The target was a KTSC domain-containing protein, or possibly one domain of it, with this sequence: MERIPVQSSNLASVGYDSGTATLEVEFLSGAVYQYFGVPESVYEGLLNAPSKGRYLDQFVKKAGYSYARIA

The binder was an antibody Fv, numbered here sequentially along each of its chains, VH and VL. It started as: VH: QVQLVQSGAEVKKPGASVKVSCKAFGYTFTGYFIHWVRQAPGQGLEWVGWIYVYRGTANYAQKFQGRVTMTRDTSISTAYMELSRLRSDDTAVYYCARRGDLPVPLAIWGQGTMVTVSS VL: DIQMTQSPSSVSASVGDRVTIACRASESVDDRLNWYQQRPGKAPQLLIYAADTLQSGVPSRFSGSGSGTDFTLTINSLQPEDFATYYCQQTSTMPYTFGGGTKLEIK

Computed backbone of the complex, before any changes:
């Protein structure tokens, strides 16, 4: 999945596949996670958030989307 | 006011199909997923799958793969769940549900549709 | 599939009592754990999500705790309207599985 580099203390890049409704997040540690069943509006909110780490915690992790670590 | 209104009760014979509808009110229908959850009489809750309304793509629990189809018609803000090759253990109340405002998970539920499968 | 085991399957308690309901996952679900209340003949209603976060409009006598595999729902000062069945649900891995339910009877 193609990812866009972002400015964040925790995240390196983010991507979204609208055909599978999958959000992909690369952390500065090198870890890559996929979150499933995520609407495009959540990806757009993450891109536009002033703190992407906080947004991820509040609106992706707390929302309880299923996930897998792929790297 | 946000709500989901489901179609009425159905009685079907084994081997038939049923299509339950779920009409959405009070919000932008394409902005959300619709989940389907069923409950056999006297039993617990069972997740069937979801449909991403915007794209029309769905994900089903493996147990239902090959028998369930989830669709939608965005022109009338309605989601559908069709279950084929019905058997008596498909007798259940079928619910549609939507997430609440972020980050809230399933908070908005339809009233349920009773589907009875009997000879 | 992740199995969710609830205990007890039923409990009888008096108004004003403190009730604790346990939910155990067969593998870690992190904090991806929701609690629902279902009154007879009604759709489920969300009580708690992310293990410990109260849904808007839910009375503060309800609380959740836990992470990983072991979770609890606690009702402080039980009220007559709390007569219902309670379900936990994990959303860590599809299919999103529910516990078998705990029926709360008020005496």
């Amino acid at each position: 999945m193609e990812r866009i580099p972002v400015q964040s203390s925790n995240l390196a890049s983010v991507g979204y596949d609208s055909g599978t409704a999958t959000l992909e997040v690369e952390f500065l540690s090198g870890a890559v996670y996929q979150y499933f069943g995520v609407p495009e509006s959540v990806y757009e909110g993450l891109l536009n958030a002033p703190s992407k780490g906080r947004y991820l915690d509040q609106f992706v992790k707390k929302a309880g989307y299923s996930y897998a670590r792929i790297a | 006011q946000v709500q989901l209104v489901q179609s009425g009760a159905e009685v079907k014979k084994p081997g038939a199909s049923v299509k339950v509808s779920c009409k959405a009110f009070g919000y932008t229908f394409t902005g959300y997923f619709i989940h389907w959850v069923r409950q056999a009489p006297g039993q617990g809750l069972e997740w069937v799958g979801w449909i991403y309304v915007y794209r029309g793509t769905a994900n089903y629990a493996q147990k239902f793969q090959g028998r369930v189809t989830m669709t939608r018609d965005t022109s009338i803000s309605t989601a559908y769940m069709e279950l084929s090759r019905l058997r008596s253990d498909d007798t259940a109340v079928y619910y549609c549900a939507r997430r609440g405002d972020l980050p809230v998970p399933l908070a908005i539920w339809g009233q349920g549709t009773m589907v009875t499968v009997s000879s | 599939d992740i199995q969710m085991t609830q205990s007890p399957s039923s409990v009888s308690a008096s108004v004003g009592d403190r009730v604790t309901i346990a939910c155990r996952a067969s593998e870690s679900v992190d904090d991806r754990l929701n609690w629902y209340q279902q009154r007879p003949g009604k759709a489920p209603q969300l009580l708690i999500y992310a293990a410990d976060t109260l849904q808007s409009g839910v009375p503060s006598r309800f609380s959740g705790s836990g992470s990983g595999t072991d979770f609890t729902l606690t009702i402080n000062s039980l009220q007559p309207e709390d007569f219902a069945t309670y379900y936990c649900q994990q959303t860590s891995t599809m299919p999103y599985t529910f516990g078998g339910g705990t029926k709360l009877e008020i005496k």

The site spanned three stretches of the target: S18 to A21, mostly loop; F36 to E40, running from a strand through a loop into a helix; and F59 to Y67, running from a helix through a loop into a strand. Small side chains left backbone accessible there, alongside several aromatic rings and the acidic E40. All structures, and every verdict on whether binding rose, fell or held, were computed rather than measured.

## Variant 1: VH 52

According to the prediction, the variant with Y to W at position 52 of VH bound far worse than the starting design. The tyrosine had rested against target A21 and P39 and hydrogen-bonded to the E40 backbone. The variant could not be placed reliably, but tryptophan's extra bulk and missing hydroxyl were plausible causes.

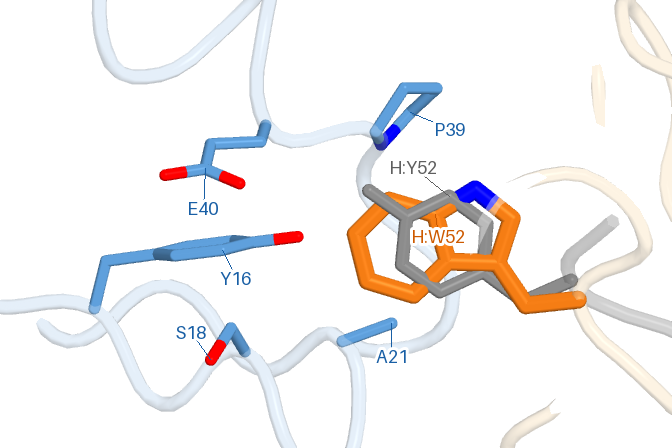
Y to W at VH position 52, with the old side chain gray, the new one orange and target residues, including A21, P39 and E40, blue. Each close-up shows one of several predicted models, with close polar atoms joined by dashes; the discussion ignores those that don't recur across predictions.

## Variant 2: VH 33

According to the structural model, F to Y at position 33 of VH greatly decreased binding. The phenylalanine had nestled against target A21, G37, V38 and P39. No dependable pose emerged for the variant, so it was only an inference that this largely nonpolar patch could not accommodate an added hydroxyl.

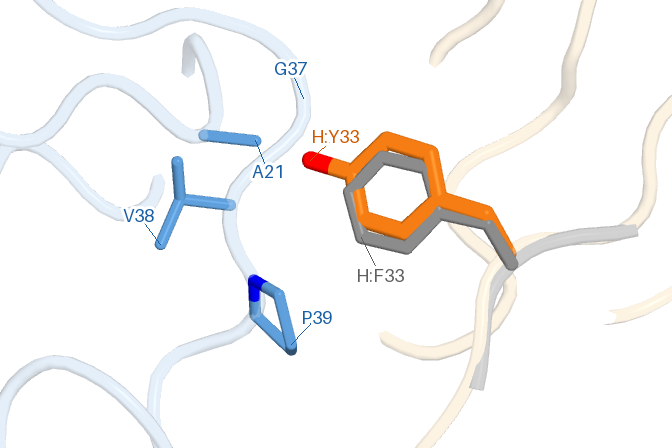
F to Y at VH position 33, overlaid on the earlier pose beside target A21, G37, V38 and P39.

## Variant 3: VH 99

R to H at position 99 of VH appeared to impair predicted binding severely. This CDR-H3 arginine had hydrogen-bonded to the backbone of target A63. Histidine, shorter and usually neutral, probably could not reproduce that bond, although the variant's geometry remained uncertain.

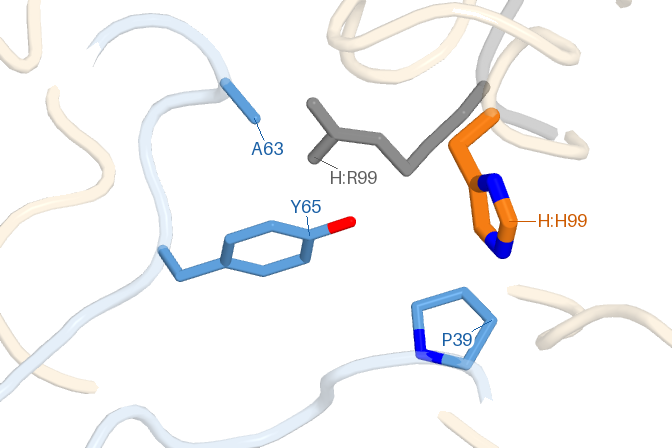
R to H at VH position 99, with target P39, A63 and Y65.

## Variant 4: VH 33

F to D at position 33 of VH amounted to a large downgrade in predicted binding. The ring that had covered target A21 and G37 through P39 was gone, and the model settled on no clear arrangement. Burying a carboxylate against that surface would likely have cost hydration while returning little packing.

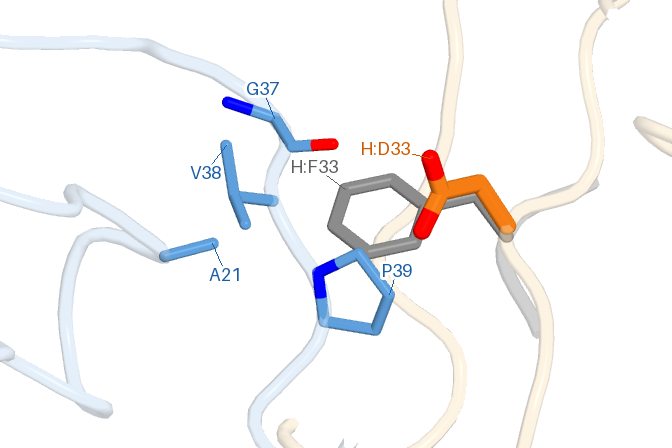
F to D at VH position 33, overlaid on the earlier pose beside target A21, G37, V38 and P39.

## Variant 5: VH 52

With Y to F at position 52 of VH, modelled binding weakened sharply. Phenylalanine kept a ring for target A21 and P39 but lacked the hydroxyl. Although the resulting pose was unreliable, this result and the tryptophan one both suggested that tyrosine's hydrogen bond to the target E40 backbone mattered.

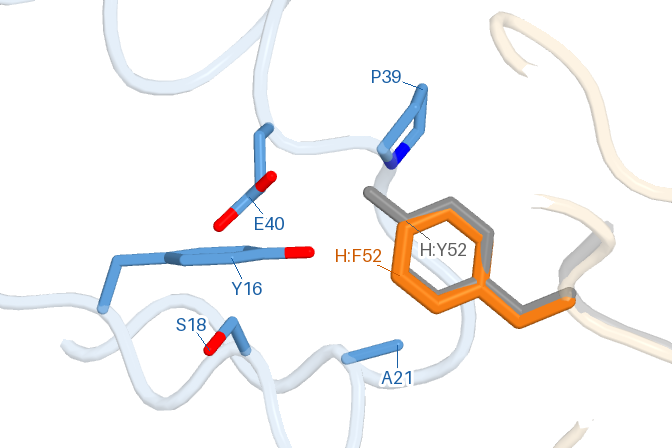
Y to F at VH position 52, overlaid on the earlier pose beside target A21, P39 and E40.

## Variant 6: VH 99

The variant with R to Q at position 99 of VH was predicted to bind worse than the running best, still the starting design. Its contacts could not be assigned with confidence. Glutamine can donate hydrogen bonds but, like histidine, may have lacked the reach or charge that arginine brought to the target A63 backbone.

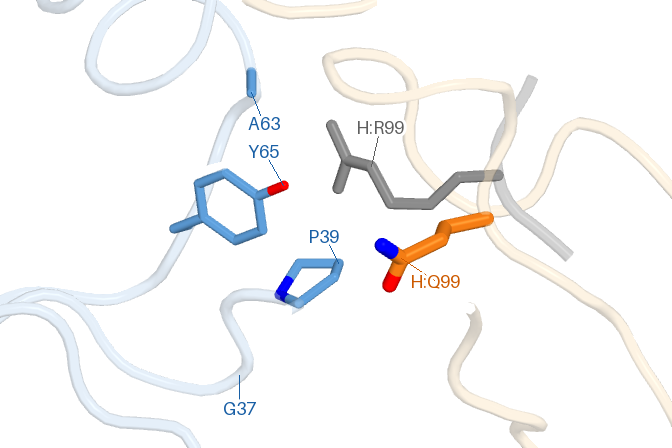
R to Q at VH position 99, with target G37, P39, A63 and Y65.

## Variant 7: VL 32

In the structural model, R to Y at position 32 of VL greatly decreased binding. This CDR-L1 arginine had lain along target G64 and Y67 and hydrogen-bonded to the Y65 backbone. The variant gave no trustworthy structure; a rigid ring presumably could not follow the path of a long, flexible side chain.

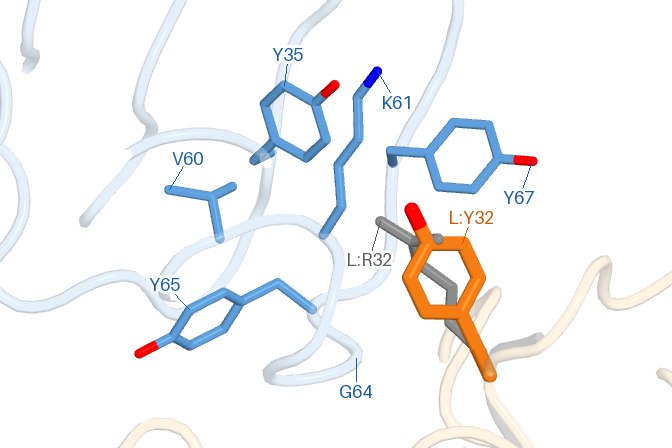
R to Y at VL position 32, overlaid on the earlier pose beside target G64, Y65 and Y67.

## Variant 8: VH 103 and VL 94

Together, P to R at position 103 of VH and M to L at position 94 of VL appeared to improve predicted binding, and both were carried forward. VH R103 touched target A63, as the proline had. VL L94 kept methionine's contact with target F36 and also reached S66.

Nearby, VH W50 gained contact with target F36, and the VL T91 backbone gained a hydrogen bond to target S66, while VL Y96 lost its own. Branched leucine may have fitted more snugly, but this comparison could not credit either substitution alone.

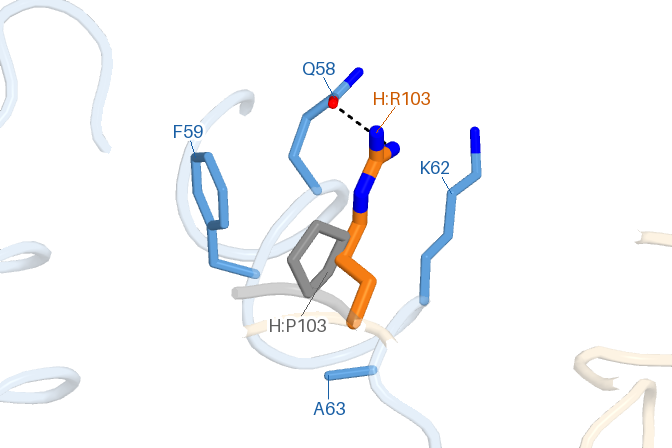
P to R at VH position 103, with target Q58, F59, K62 and A63.

## Variant 9: VL 94

L to Q at position 94 of VL was a predicted downgrade from the new running best. Where leucine had pressed against target F36 and S66, glutamine only grazed them. The recent gains at VH W50 and VL T91 disappeared, and VL Y96 bonded to target S66 again. A polar amide was probably a poorer neighbour for the target's F36 ring.

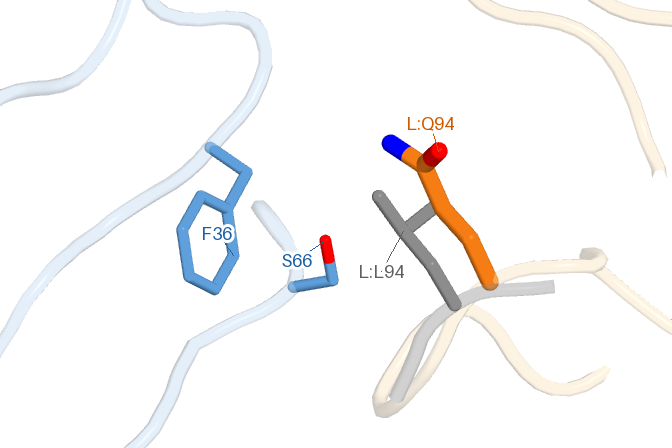
L to Q at VL position 94, with target F36 and S66.

## Variant 10: VH 55

With R to S at position 55 of VH, computed binding weakened greatly. The arginine had leaned on target S18 and formed a salt bridge with E40. The new pose was uncertain, but short, neutral serine could not supply that charge pair, a likely reason for the loss.

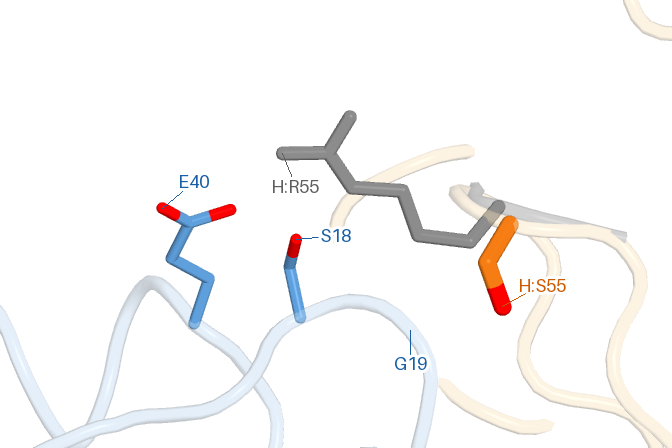
R to S at VH position 55, with target S18, G19 and E40.

## Variant 11: VH 57 and VL 93

According to the prediction, the variant with T to E at position 57 of VH and T to N at position 93 of VL bound far worse than the running best. VH T57 had sat against target G19, while VL T93 had only brushed target S66. Neither replacement could be located reliably. Added negative charge on the loop facing target E40 was one possible cause, but the substitutions were never separated.

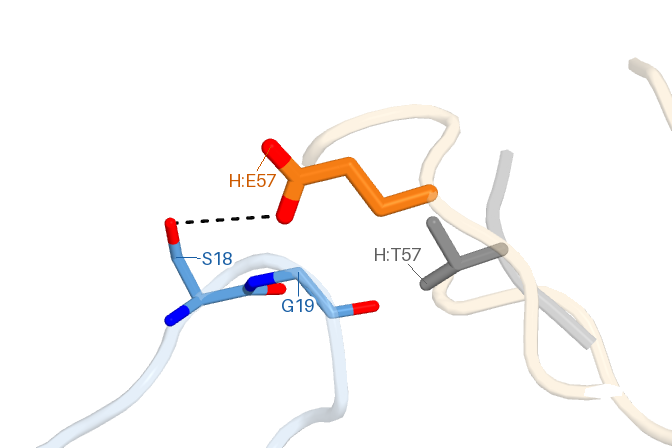
T to E at VH position 57, with target S18 and G19.

## Variant 12: VH 55 and VL 91

According to the structural model, R to Q at position 55 of VH with T to S at position 91 of VL decreased binding steeply, leaving no well-defined complex. Glutamine, like serine earlier, lacked the charge for a salt bridge with target E40. VL T91 had hydrogen-bonded to the target G64 backbone and, through its own backbone, to S66. Serine could in principle keep those bonds, but either substitution might have contributed.

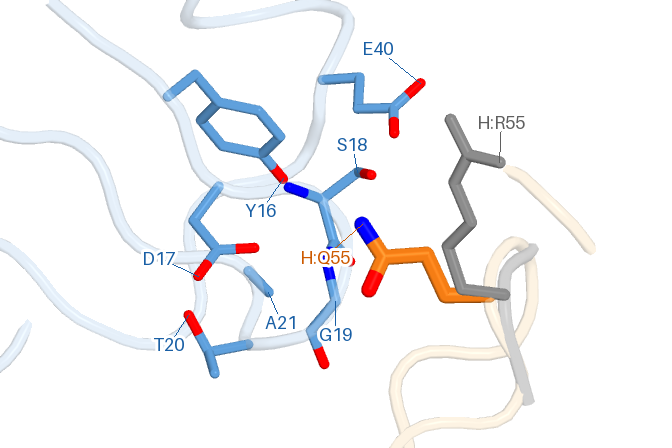
R to Q at VH position 55, overlaid on the earlier pose beside target S18, G19 and E40.

## Variant 13: VH 54

Y to K at position 54 of VH appeared to improve predicted binding greatly, and this variant became the running best. Tyrosine had simply rested against target E40; lysine kept that contact and added a salt bridge. A second positive charge beside VH R55 plausibly complemented the acid better.

Elsewhere, VH R99, VH R103 and VL R32 gained packing with target A63, F59 and K61, respectively, while VH Y52 lost its packing against target E40.

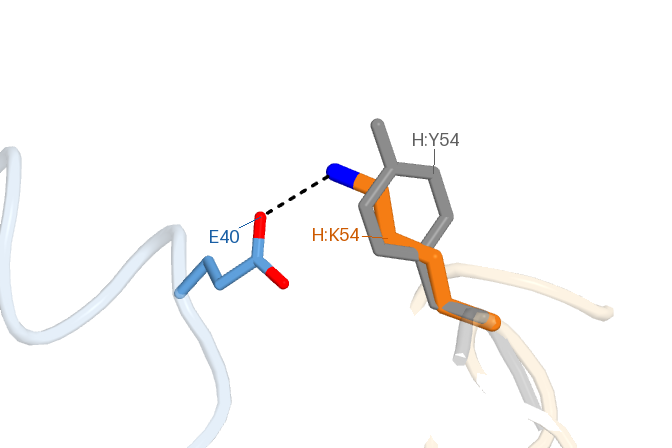
Y to K at VH position 54, with target E40.

## Variant 14: VH 57

T to V at position 57 of VH counted as an upgrade to predicted binding and was kept. In the running best, threonine had scarcely reached target G19, whereas valine settled against it. Exchanging a hydroxyl for a methyl preserved the shape and probably suited close, uncharged contact with the glycine. VH W50 also traded target F36 for A21, and VH Y52 traded packing against target A21 for E40.

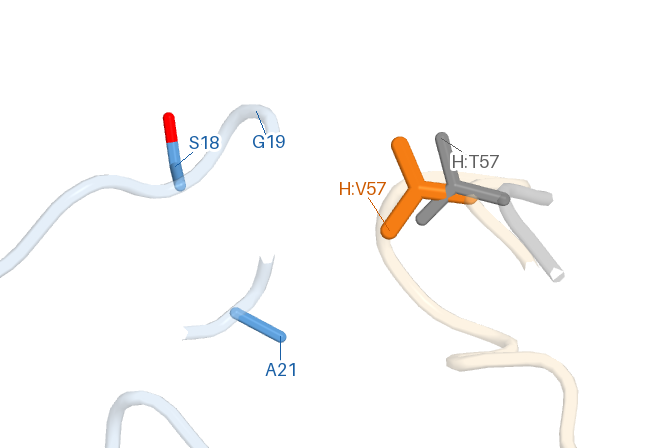
T to V at VH position 57, with target S18, G19 and A21.

## Variant 15: VH 33

With F to S at position 33 of VH, modelled binding weakened drastically. Phenylalanine had still covered target A21, G37, V38 and P39 in the running best. The variant's placement was doubtful, but small, polar serine would likely have left that space unfilled.

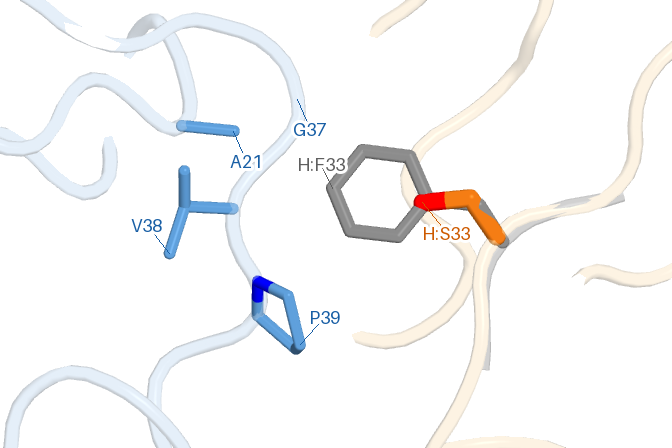
F to S at VH position 33, overlaid on the earlier pose beside target A21, G37, V38 and P39.

## Variant 16: VL 91

The variant with T to E at position 91 of VL was predicted to bind far worse than the running best. Threonine had held CDR-L3 against target G64 and S66 through hydrogen bonds involving the backbone. No convincing pose remained, perhaps because a longer, negatively charged side chain fitted poorly so near backbone carbonyls.

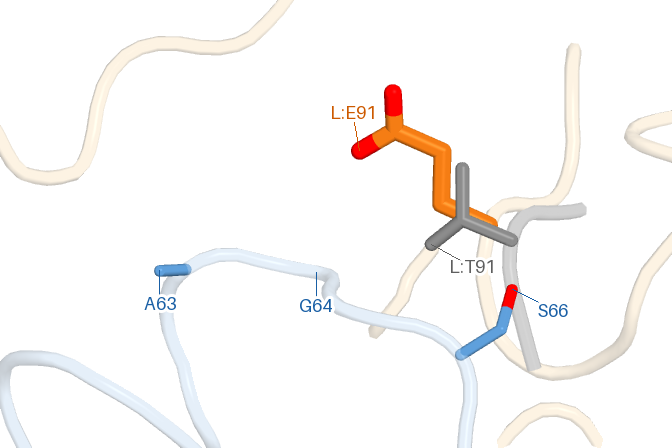
T to E at VL position 91, with target A63, G64 and S66.

## Variant 17: VH 103

In the structural model, R to P at position 103 of VH increased binding, and this return to the starting residue was carried forward. Arginine had by then shifted onto target Q58 and F59; proline lay against K62 and A63. VH L102 gained contact with target Y65, and VL Y49 and VL A50 with target K62.

Compact, neutral proline may have steadied CDR-H3 and let the target's lysine approach. The result hinted that VL L94 had driven the gain in variant 8, although the surrounding sequence had since changed.

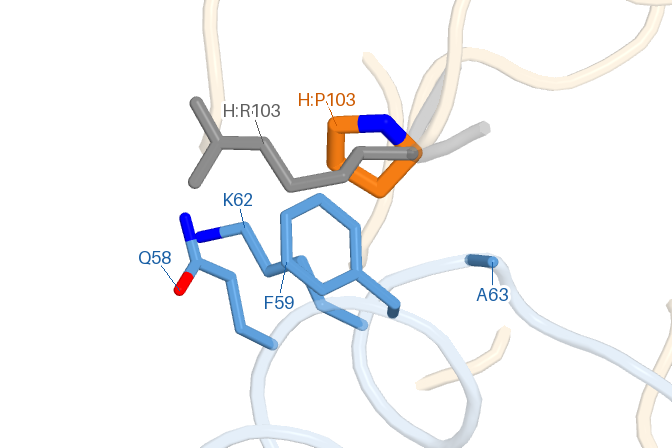
R to P at VH position 103, with target Q58, F59, K62 and A63.

## Variant 18: VH 33

F to V at position 33 of VH appeared to impair predicted binding severely. Phenylalanine had spanned target A21 and G37 through P39, but valine only skimmed G37. VH Y52 regained contact with target A21, while VL R32 lost packing against target Y65. Hydrophobicity alone seemed insufficient without the ring's breadth.

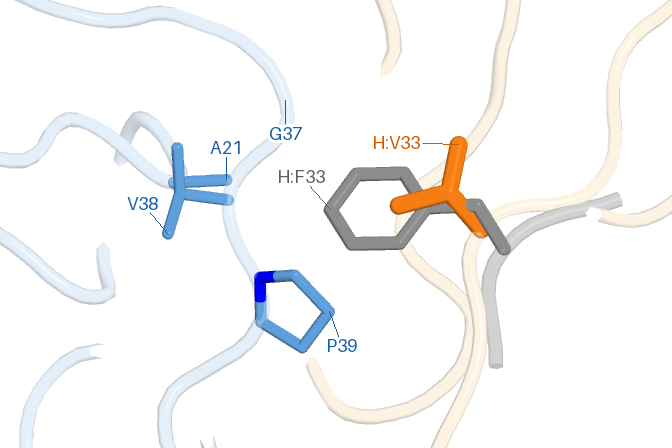
F to V at VH position 33, with target A21, G37, V38 and P39.

## The design and the target's preferences

Variant 17 was the overall best, with a confidently modelled interface and far better predicted binding than the starting design. It carried Y to K at position 54 and T to V at position 57 of VH, and M to L at position 94 of VL.

Its sequence was: VH: QVQLVQSGAEVKKPGASVKVSCKAFGYTFTGYFIHWVRQAPGQGLEWVGWIYVKRGVANYAQKFQGRVTMTRDTSISTAYMELSRLRSDDTAVYYCARRGDLPVPLAIWGQGTMVTVSS VL: DIQMTQSPSSVSASVGDRVTIACRASESVDDRLNWYQQRPGKAPQLLIYAADTLQSGVPSRFSGSGSGTDFTLTINSLQPEDFATYYCQQTSTLPYTFGGGTKLEIK

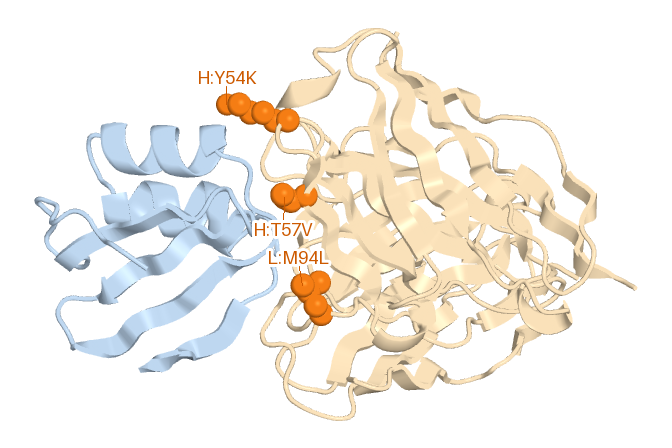
The whole final complex, with the target pale blue, the binder pale orange and side chains that differ from the start as orange spheres.

The predictions favored phenylalanine at VH 33, covering target A21 and G37 through P39, and tyrosine at VH 52, hydrogen-bonding to the target E40 backbone. The side chain of target E40 was best served by positive charge, from lysine at VH 54 and arginine at VH 55. Nonpolar residues were preferred at VH 57, where valine met target G19, and VL 94, where leucine met target F36 and S66, though leucine's advantage over methionine was never isolated.

Along target K62 to Y67, the predictions favored hydrogen bonds to the backbone, from long arginines at VH 99 and VL 32 and compact threonine at VL 91. Proline at VH 103 supplied close packing. VH W50, VH L102 and VL S92 also made contact, as did VL Y49, A50 and T53 around target K62, but none of these was varied.

The predictions argued against a smaller or more polar residue at VH 33, loss of the hydroxyl at VH 52, glutamate at VL 91 and glutamine at VL 94. They also disfavored every tested replacement of the arginines at VH 55, VH 99 and VL 32. Glutamate at VH 57 remained suspect, having been tried only alongside another substitution.